Antibody variants against an ArsR-type helix-turn-helix protein

The target was an HTH arsR-type domain-containing protein, possibly a single domain of it, and the binder was an antibody Fv. All structures and binding outcomes here were computed predictions, and none was measured in the laboratory.

Target sequence: MRTLYHPNREEIQFSSVLYALSDQIRLQIVTMLLEKNEQSCGALNIPIAKSTLSHHFKVLRESGVMYTRLEGTQRFISIREDDLNTRFPGLLDVVIHATEPY

Starting binder: VH: QVQLVQSGAEVKKPGSSVKVSCKASGYELTYVRYSWVRQAPGQGLEYLGYIGFLSFYTNYNDKFKGRVTITADKSTSTAYMELSSLRSEDTAVYYCAREPLLDTDESKNVWGQGTMVTVSS VL: DVVMTQSPLSLPVTLGQPASISCRSSQSLQVEYGPVRLYWFQQRPGQSPRRLIYKVSNRDSGVPDRFSGSGSGTDFTLKISRVEAEDVGVYYCMQGFGQPRTFGQGTKLEIK

Folding the sequences together gives this model.
């Protein structure tokens, strides 16, 4: 059985969230998911190696920024909006305002 | 506050296309989605798709895939919906709806007045 | 597609009495670390739809407190504690969990 670690709301560390958001690709993933609500991992068309993308997903998931839902062989990803808004009010608003168009 | 004004009613022939506009009164924020929903006469609501103003990502209902195109012009605070290959069953009122990208600004969910599109021979 | 089934489809109510509208989804809308994206809309005769409730139970600004939403999993309810004449119209649930977003069939509320 594969282990998918997600910190509980109270376990989410601000430093881990800041680290997860400190990368250009991970910021792109976050903004895409905020617009899409939930998406299959395969439907994100980011032009990077699959192993690199998997690493980014893991960093986002383990920080508490992203949730991965397993359904059969598919993985669906979304942003933990309520948890982040509760723990760090205004953080996601800053991320959106600071994100530049691609 | 924010009001959405849609383009006027249209009468179209089968096989043609229609493009409906939805303009926000005043300046629009980057952090919103514009959704399109239709309602055939005497029927319920049916979701067509949306566009986000942040990255212009679009999502379409697969039922309309290939016939619906949703676009936006942030400089004019306007969203557009184009439906091609029109059939009589596309006769409906087409609504645009504005929603914030994050649920924390829940008071900003706003609907346009609707645009009647009639497809008849 | 996630199918949303409303019950009843027609709801005649006496003024001042409570009303309850059920909405059932074909699959669970529950997510472990995310919001339950279930919404309620009101469409008064001749008007555009208006959102009443977001994320199951949160009232939009300006929505009277006689409206309340509840539920989880596949079963959701909109309640009106005391129906007023202005509440006449059609009520729709909508899910934002799956793609596409889908509406229930609508429940027509009328005063008998």
């Amino acid at each position: 059985m594969r282990t998918l670690y997600h910190p509980n709301r109270e376990e989410i560390q601000f430093s881990s969230v800041l680290y997860a958001l400190s990368d250009q690709i991970r910021l792109q993933i976050v903004t895409m998911l905020l617009e899409k609500n939930e998406q299959s991992c395969g439907a994100l068309n980011i032009p990077i190696a699959k192993s690199t993308l998997s690493h980014h997903f893991k960093v986002l998931r383990e920080s508490g920024v992203m949730y991965t839902r397993l359904e059969g062989t598919q993985r669906f990803i979304s942003i933990r909006e309520d948890d982040l808004n509760t723990r760090f009010p205004g953080l996601l608003d800053v991320v959106i305002h600071a994100t530049e168009p691609y | 506050q924010v009001q959405l004004v849609q383009s006027g009613a249209e009468v179209k022939k089968p096989g043609s296309s229609v493009k409906v506009s939805c303009k926000a009164s005043g300046y629009e924020l980057t952090y919103v989605r514009y959704s399109w929903v239709r309602q055939a006469p005497g029927q319920g609501l049916e979701y067509l798709g949306y566009i986000g103003f942040l990255s212009f990502y679009t999502n379409y209902n697969d039922k309309f895939k290939g016939r619906v195109t949703i676009t936006a012009d942030k400089s004019t605070s306007t969203a557009y919906m184009e439906l091609s290959s029109l059939r009589s069953e596309d006769t409906a009122v087409y609504y645009c709806a504005r929603e914030p990208l994050l649920d924390t600004d829940e008071s900003k969910n706003v609907w346009g007045q609707g645009t009647m599109v009639t497809v008849s021979s | 597609d996630v199918v949303m089934t409303q019950s009843p489809l027609s709801l005649p109510v006496t003024l001042g009495q409570p009303a309850s509208i059920s909405c059932r989804s074909s699959q669970s809308l529950q997510v472990e670390y995310g919001p339950v994206r279930l919404y309620w809309f009101q469409q008064r005769p001749g008007q555009s739809p208006r959102r009443l409730i977001y994320k199951v139970s949160n009232r939009d600004s300006g929505v009277p407190d006689r409206f309340s939403g509840s539920g989880s999993g596949t079963d959701f309810t909109l309640k009106i504690s005391r129906v007023e004449a202005e509440d006449v119209g059609v009520y729709y649930c909508m899910q934002g969990f799956g793609q596409p977003r889908t509406f229930g069939q609508g429940t027509k509320l009328e005063i008998k």

Binder residues carry HC (heavy chain) or LC (light chain), and unprefixed residues belong to the target. Numbering runs sequentially along each chain.

The site mixed greasy side chains with charged ones. In the starting model, the HC loops covered the stretch from T31 to N37 and a helix bearing L92, D93, I96 and H97. The LC loops reached H6, Y67, R80, E81 and D82. This design served as the first running best.

1. If I had to sum up HC L102W with LC P35R, it would be as far worse in predicted binding. HC L102 had nestled among L34, L92, D93 and I96, while LC P35 had only grazed D82. The variant could not be placed reliably on the target. Tryptophan may have been too bulky, but neither edit could be blamed separately.

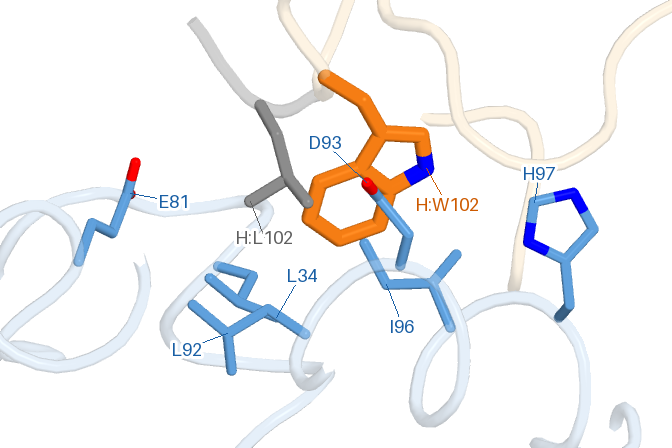
HC L102W laid onto the earlier design's pose, with the old side chain gray, the new one orange, and target residues including L34, L92, D93 and I96 blue. Dashes in these pictures mark polar contacts in a single prediction; the text counts only contacts that most of the models share.

2. Judged against the running best, the variant with LC Y33N and LC Q99Y had a looser predicted hold. The ring of LC Y33, in CDR-L1, had rested against H6, Y67 and R80, whereas LC Q99 had hardly reached K36. The new arrangement was uncertain, leaving loss of that broad ring a plausible but unproven cause.

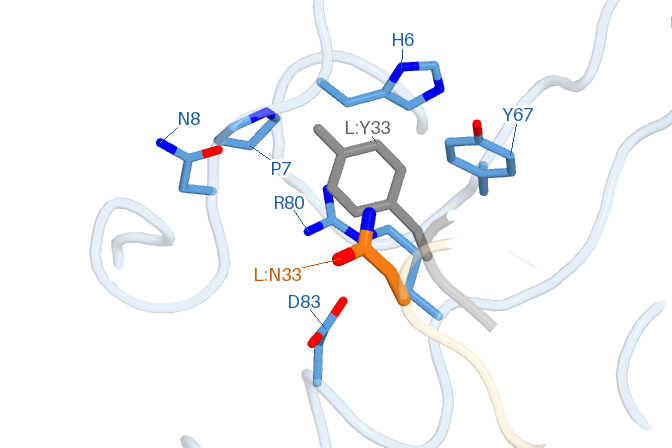
LC Y33N beside target H6, Y67 and R80.

3. Introducing HC R33E with LC F97Y brought a decline in predicted binding. HC R33, in CDR-H1, had hydrogen-bonded to N37 and to the backbone of L34 and E35, while LC F97 had made no lasting contact. No dependable pose emerged, though the old contacts made the arginine's removal the likelier cause.

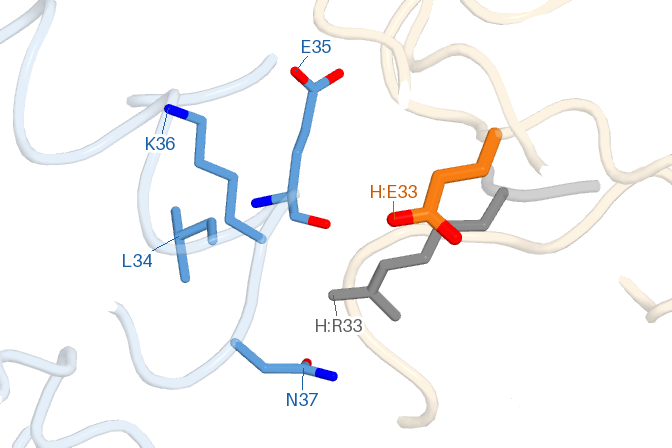
HC R33E beside target L34, E35, K36 and N37.

4. The predicted binding verdict on HC R33E alone: worsened. The pose was again unresolved, but this edit was evidently enough to do harm. Arginine can donate hydrogen bonds to backbone carbonyls and glutamate cannot, and the new negative charge may also have been unwelcome near E35.

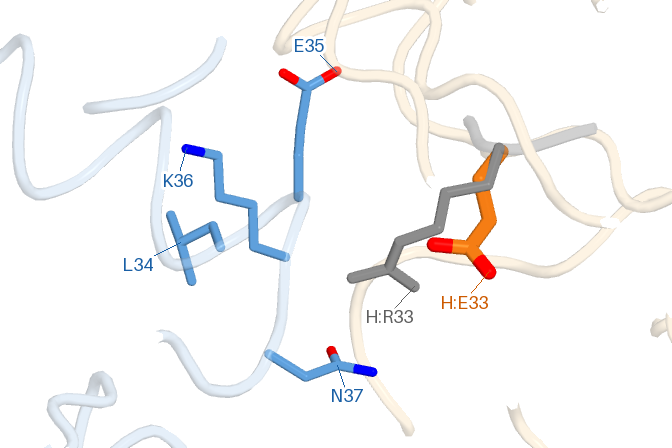
HC R33E laid onto the earlier design's pose, with target L34, E35 and N37.

5. Summed up briefly, HC R33W was predicted to be far worse. No trustworthy placement showed what became of the bonds to L34, E35 and N37. Tryptophan carries no charge, so the result suggested that this position needed arginine's reach and hydrogen-bond donors, beyond simply avoiding an acid.

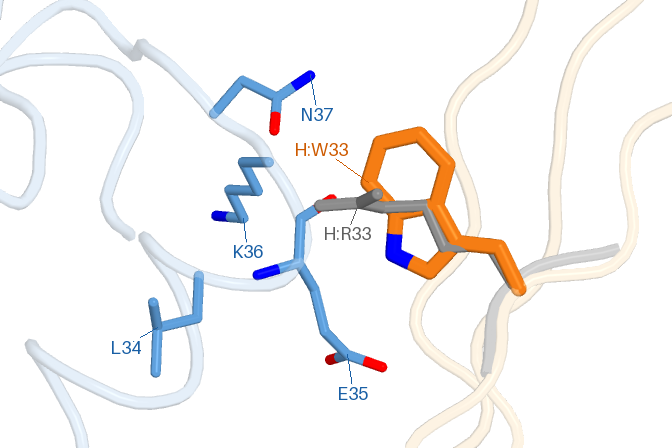
HC R33W laid onto the earlier design's pose, with target L34, E35 and N37.

6. Against the running best, the variant with HC T30R and LC P35T had a far firmer predicted hold. HC T30 had lacked a steady partner, but arginine reached from CDR-H1 to hydrogen-bond with the backbone of I96 and H97. Where proline had brushed D82, LC T35 lay against it and formed a hydrogen bond, as a hydroxyl readily does with an acid. Nearby, LC V31 replaced LC E32 against Y67. Either edit could have driven the gain, and both were carried forward in the new running best.

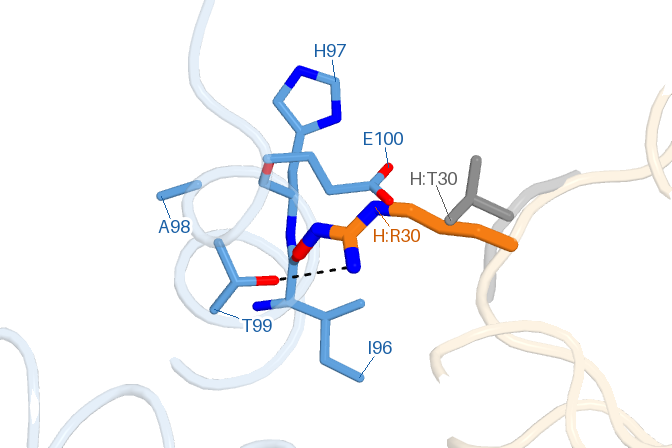
HC T30R beside target I96, H97, T99 and E100.

7. Introducing HC R33I with HC L54E gave a steep decline in predicted binding, and no reliable pose. Isoleucine could not supply the arginine's hydrogen bonds. HC L54, in CDR-H2, had leaned on T31 and E35 and bonded to E35 through its backbone, so glutamate there probably set acid beside acid. The two effects could not be separated.

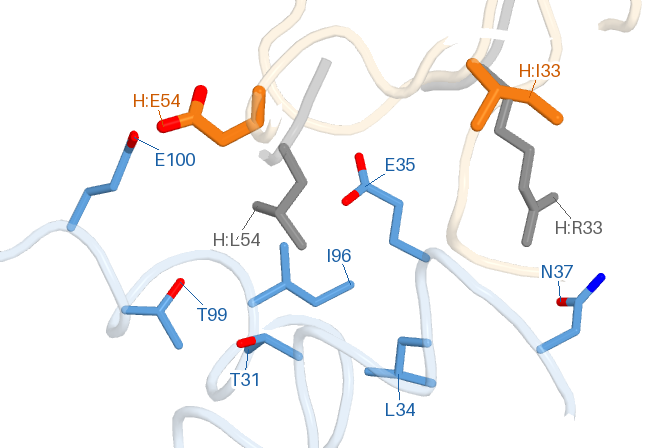
HC R33I and HC L54E laid onto the earlier design's pose, with target T31, L34, E35 and N37.

8. The computed verdict on HC Y57D with LC T35P: greatly worsened. In CDR-H2, the aspartate kept the tyrosine's contact with K36 and added a salt bridge to it. The restored proline gave up the hydrogen bond to D82 and scarcely met that residue. Elsewhere, HC R33 lost its bond to N37, LC R37 settled against N37, and LC E32 displaced LC V31 at Y67.

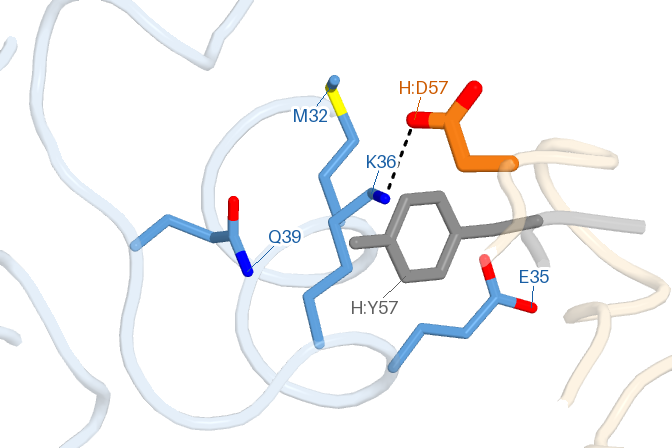
HC Y57D beside target M32, E35, K36 and Q39.

9. In a word, the prediction for HC Y57D alone was worse. The salt bridge with K36 formed again, but apparently did not repay the loss of an aromatic ring lying along the lysine. The drop was smaller than in variant 8, which implied that LC T35 made its own contribution at D82.

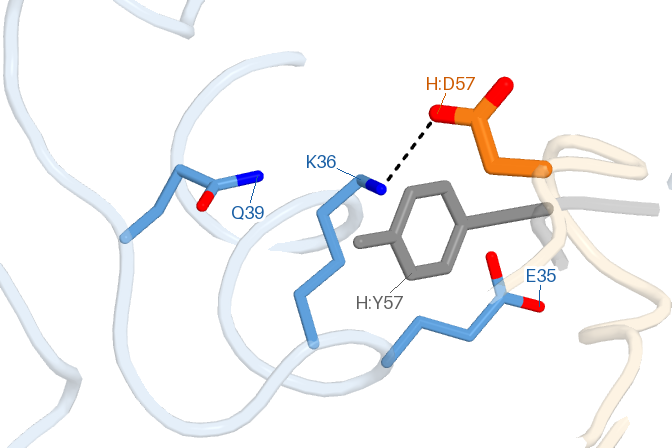
HC Y57D beside target E35, K36 and Q39.

10. Judged against the running best, the HC L102F variant's modelled hold was looser. This CDR-H3 leucine had fitted against L92, D93 and I96. Phenylalanine kept L92 and I96 but exchanged D93 for L34. Since both side chains are hydrophobic, shape probably mattered, with a branched chain fitting better than a flat ring.

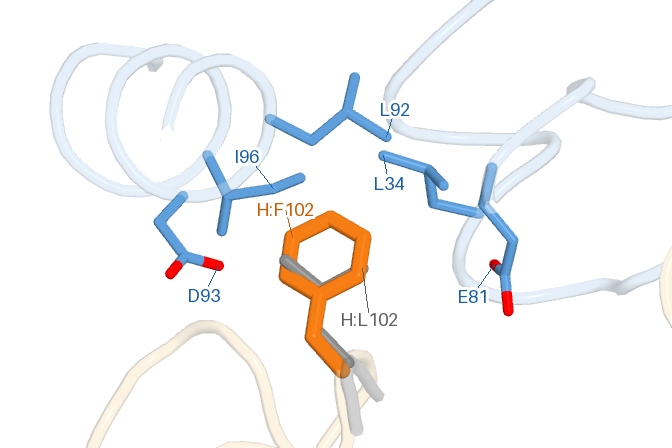
HC L102F among target L34, L92, D93 and I96.

11. Introducing HC L101W produced no real shift in predicted binding, and the edit was not kept. Leucine at this CDR-H3 position had touched E35, and tryptophan spread over T31, L34 and I96 as well. Meanwhile HC L54 traded T31 for P101. There seemed to be room for bulk here, although wider contact brought no advantage.

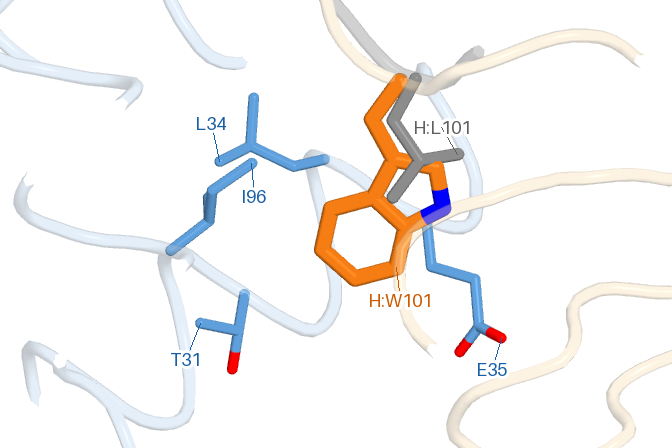
HC L101W among target T31, L34, E35 and I96.

12. The predicted binding verdict on HC L102G: sharply worsened. Leucine's contacts with L92, D93 and I96 dwindled to a faint brush with I96. Removing the side chain probably left the hydrophobic patch uncovered, and glycine may also have made the loop floppier.

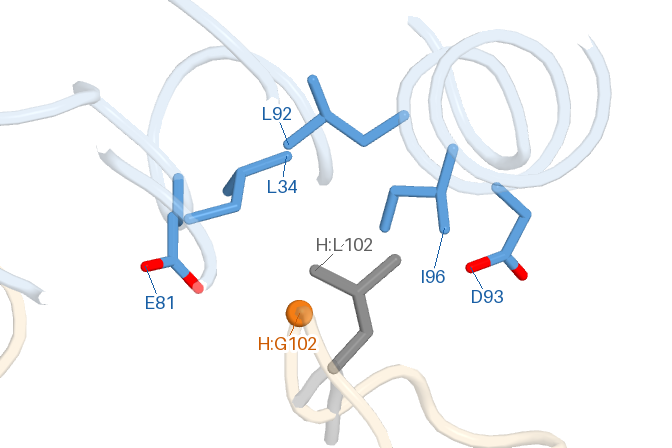
HC L102G among target L34, L92, D93 and I96.

13. If I had to sum up LC V31T in a word, the prediction would be better. Valine in CDR-L1 had rested on Y67, and threonine met both Y67 and R69. LC E32 gained a backbone hydrogen bond to Y67 and LC R37 met N37, while HC L54 stopped leaning on E35. Threonine resembles valine in shape, but its hydroxyl may have better suited this polar surface. This variant became the running best.

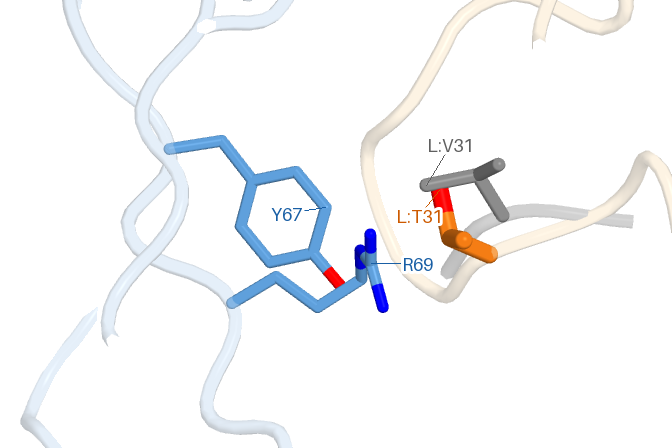
LC V31T beside target Y67 and R69.

14. Compared with the running best, the HC L101E variant's predicted hold was far looser. Leucine had lain against E35 and I96, and the variant could not be positioned with confidence. Because tryptophan had been tolerated, size was an unlikely cause. More probably, a negative charge fitted badly between an acid and a greasy side chain.

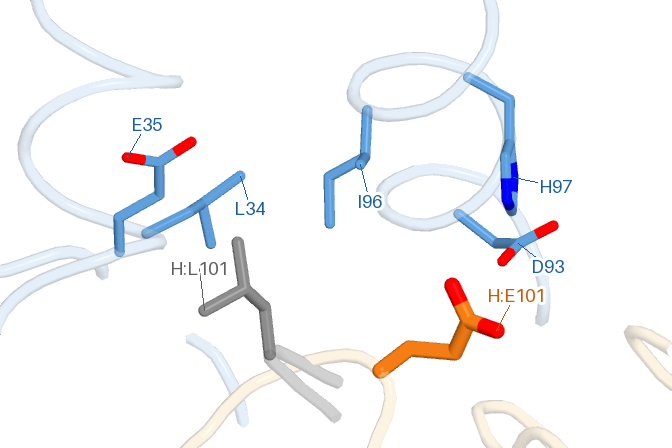
HC L101E among target L34, E35, D93 and I96.

15. Introducing LC E32Y led to a large decline in predicted binding. The glutamate's backbone had hydrogen-bonded to Y67, whereas tyrosine found no stable contact. LC T31 also lost Y67, although HC L54 again leaned on E35. Since the lost bond involved the backbone, the edit may have acted by reshaping CDR-L1.

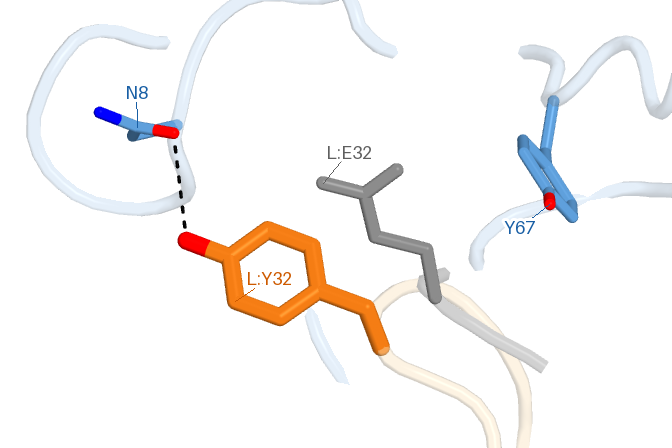
LC E32Y with target N8 and Y67.

16. The computed verdict on LC G34V with LC G96A: worsened. LC G34 had skimmed Y67 and D82, and valine pressed against Y67. In CDR-L3, alanine lost the glycine's faint contact with N37. LC T31 and LC E32 both lost their contacts with Y67, and LC R37 left N37. Added bulk may have displaced these neighbours, but neither edit was tried alone.

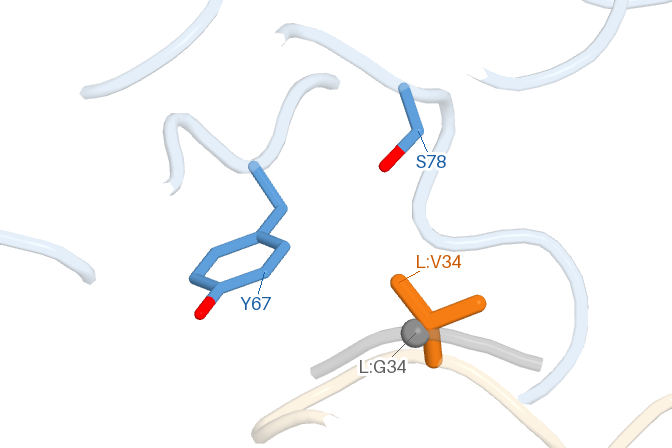
LC G34V with target Y67 and S78.

The overall best was variant 13, which carried HC T30R, LC V31T and LC P35T and was predicted to bind far better than the start.

Final binder: VH: QVQLVQSGAEVKKPGSSVKVSCKASGYELRYVRYSWVRQAPGQGLEYLGYIGFLSFYTNYNDKFKGRVTITADKSTSTAYMELSSLRSEDTAVYYCAREPLLDTDESKNVWGQGTMVTVSS VL: DVVMTQSPLSLPVTLGQPASISCRSSQSLQTEYGTVRLYWFQQRPGQSPRRLIYKVSNRDSGVPDRFSGSGSGTDFTLKISRVEAEDVGVYYCMQGFGQPRTFGQGTKLEIK

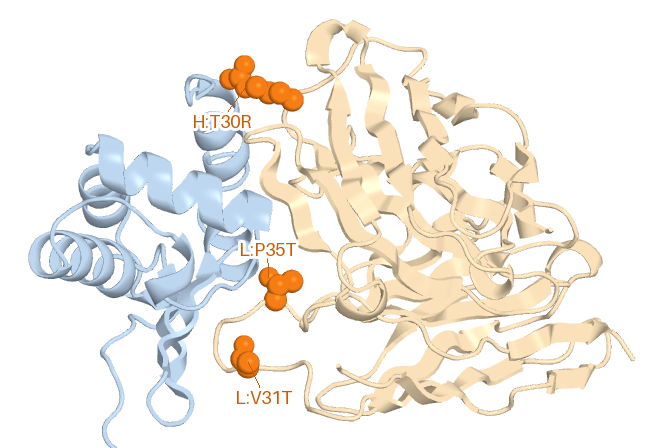
The whole final complex, with the target pale blue, the binder pale orange and the side chains that differ from the start as orange spheres.

The final interface was modelled with moderate confidence, and some details differed from earlier poses. HC R30 lay against P101 and LC T35 against D82, both without the hydrogen bonds seen in variant 6, so those bonds remained tentative explanations.

On the HC side, the predictions favored arginine at HC 33 to bond with N37 and the backbone of L34 and E35, and leucine at HC 102 against L92 and I96. They also favored a hydrophobic side chain at HC 101 and tyrosine at HC 57 along K36, with HC L54 and HC S55 bonding to E35. Arginine at HC 30 belonged to the best design, though its separate worth was untested. On the LC side, they favored small hydroxyl-bearing threonines at LC 31 and LC 35, in a loop that kept LC E32, LC Y33 and LC G34 around Y67. The changes to avoid were acids at HC 33, HC 57 or HC 101, a ring or a gap at HC 102, and edits that disturbed the fit of CDR-L1 against Y67.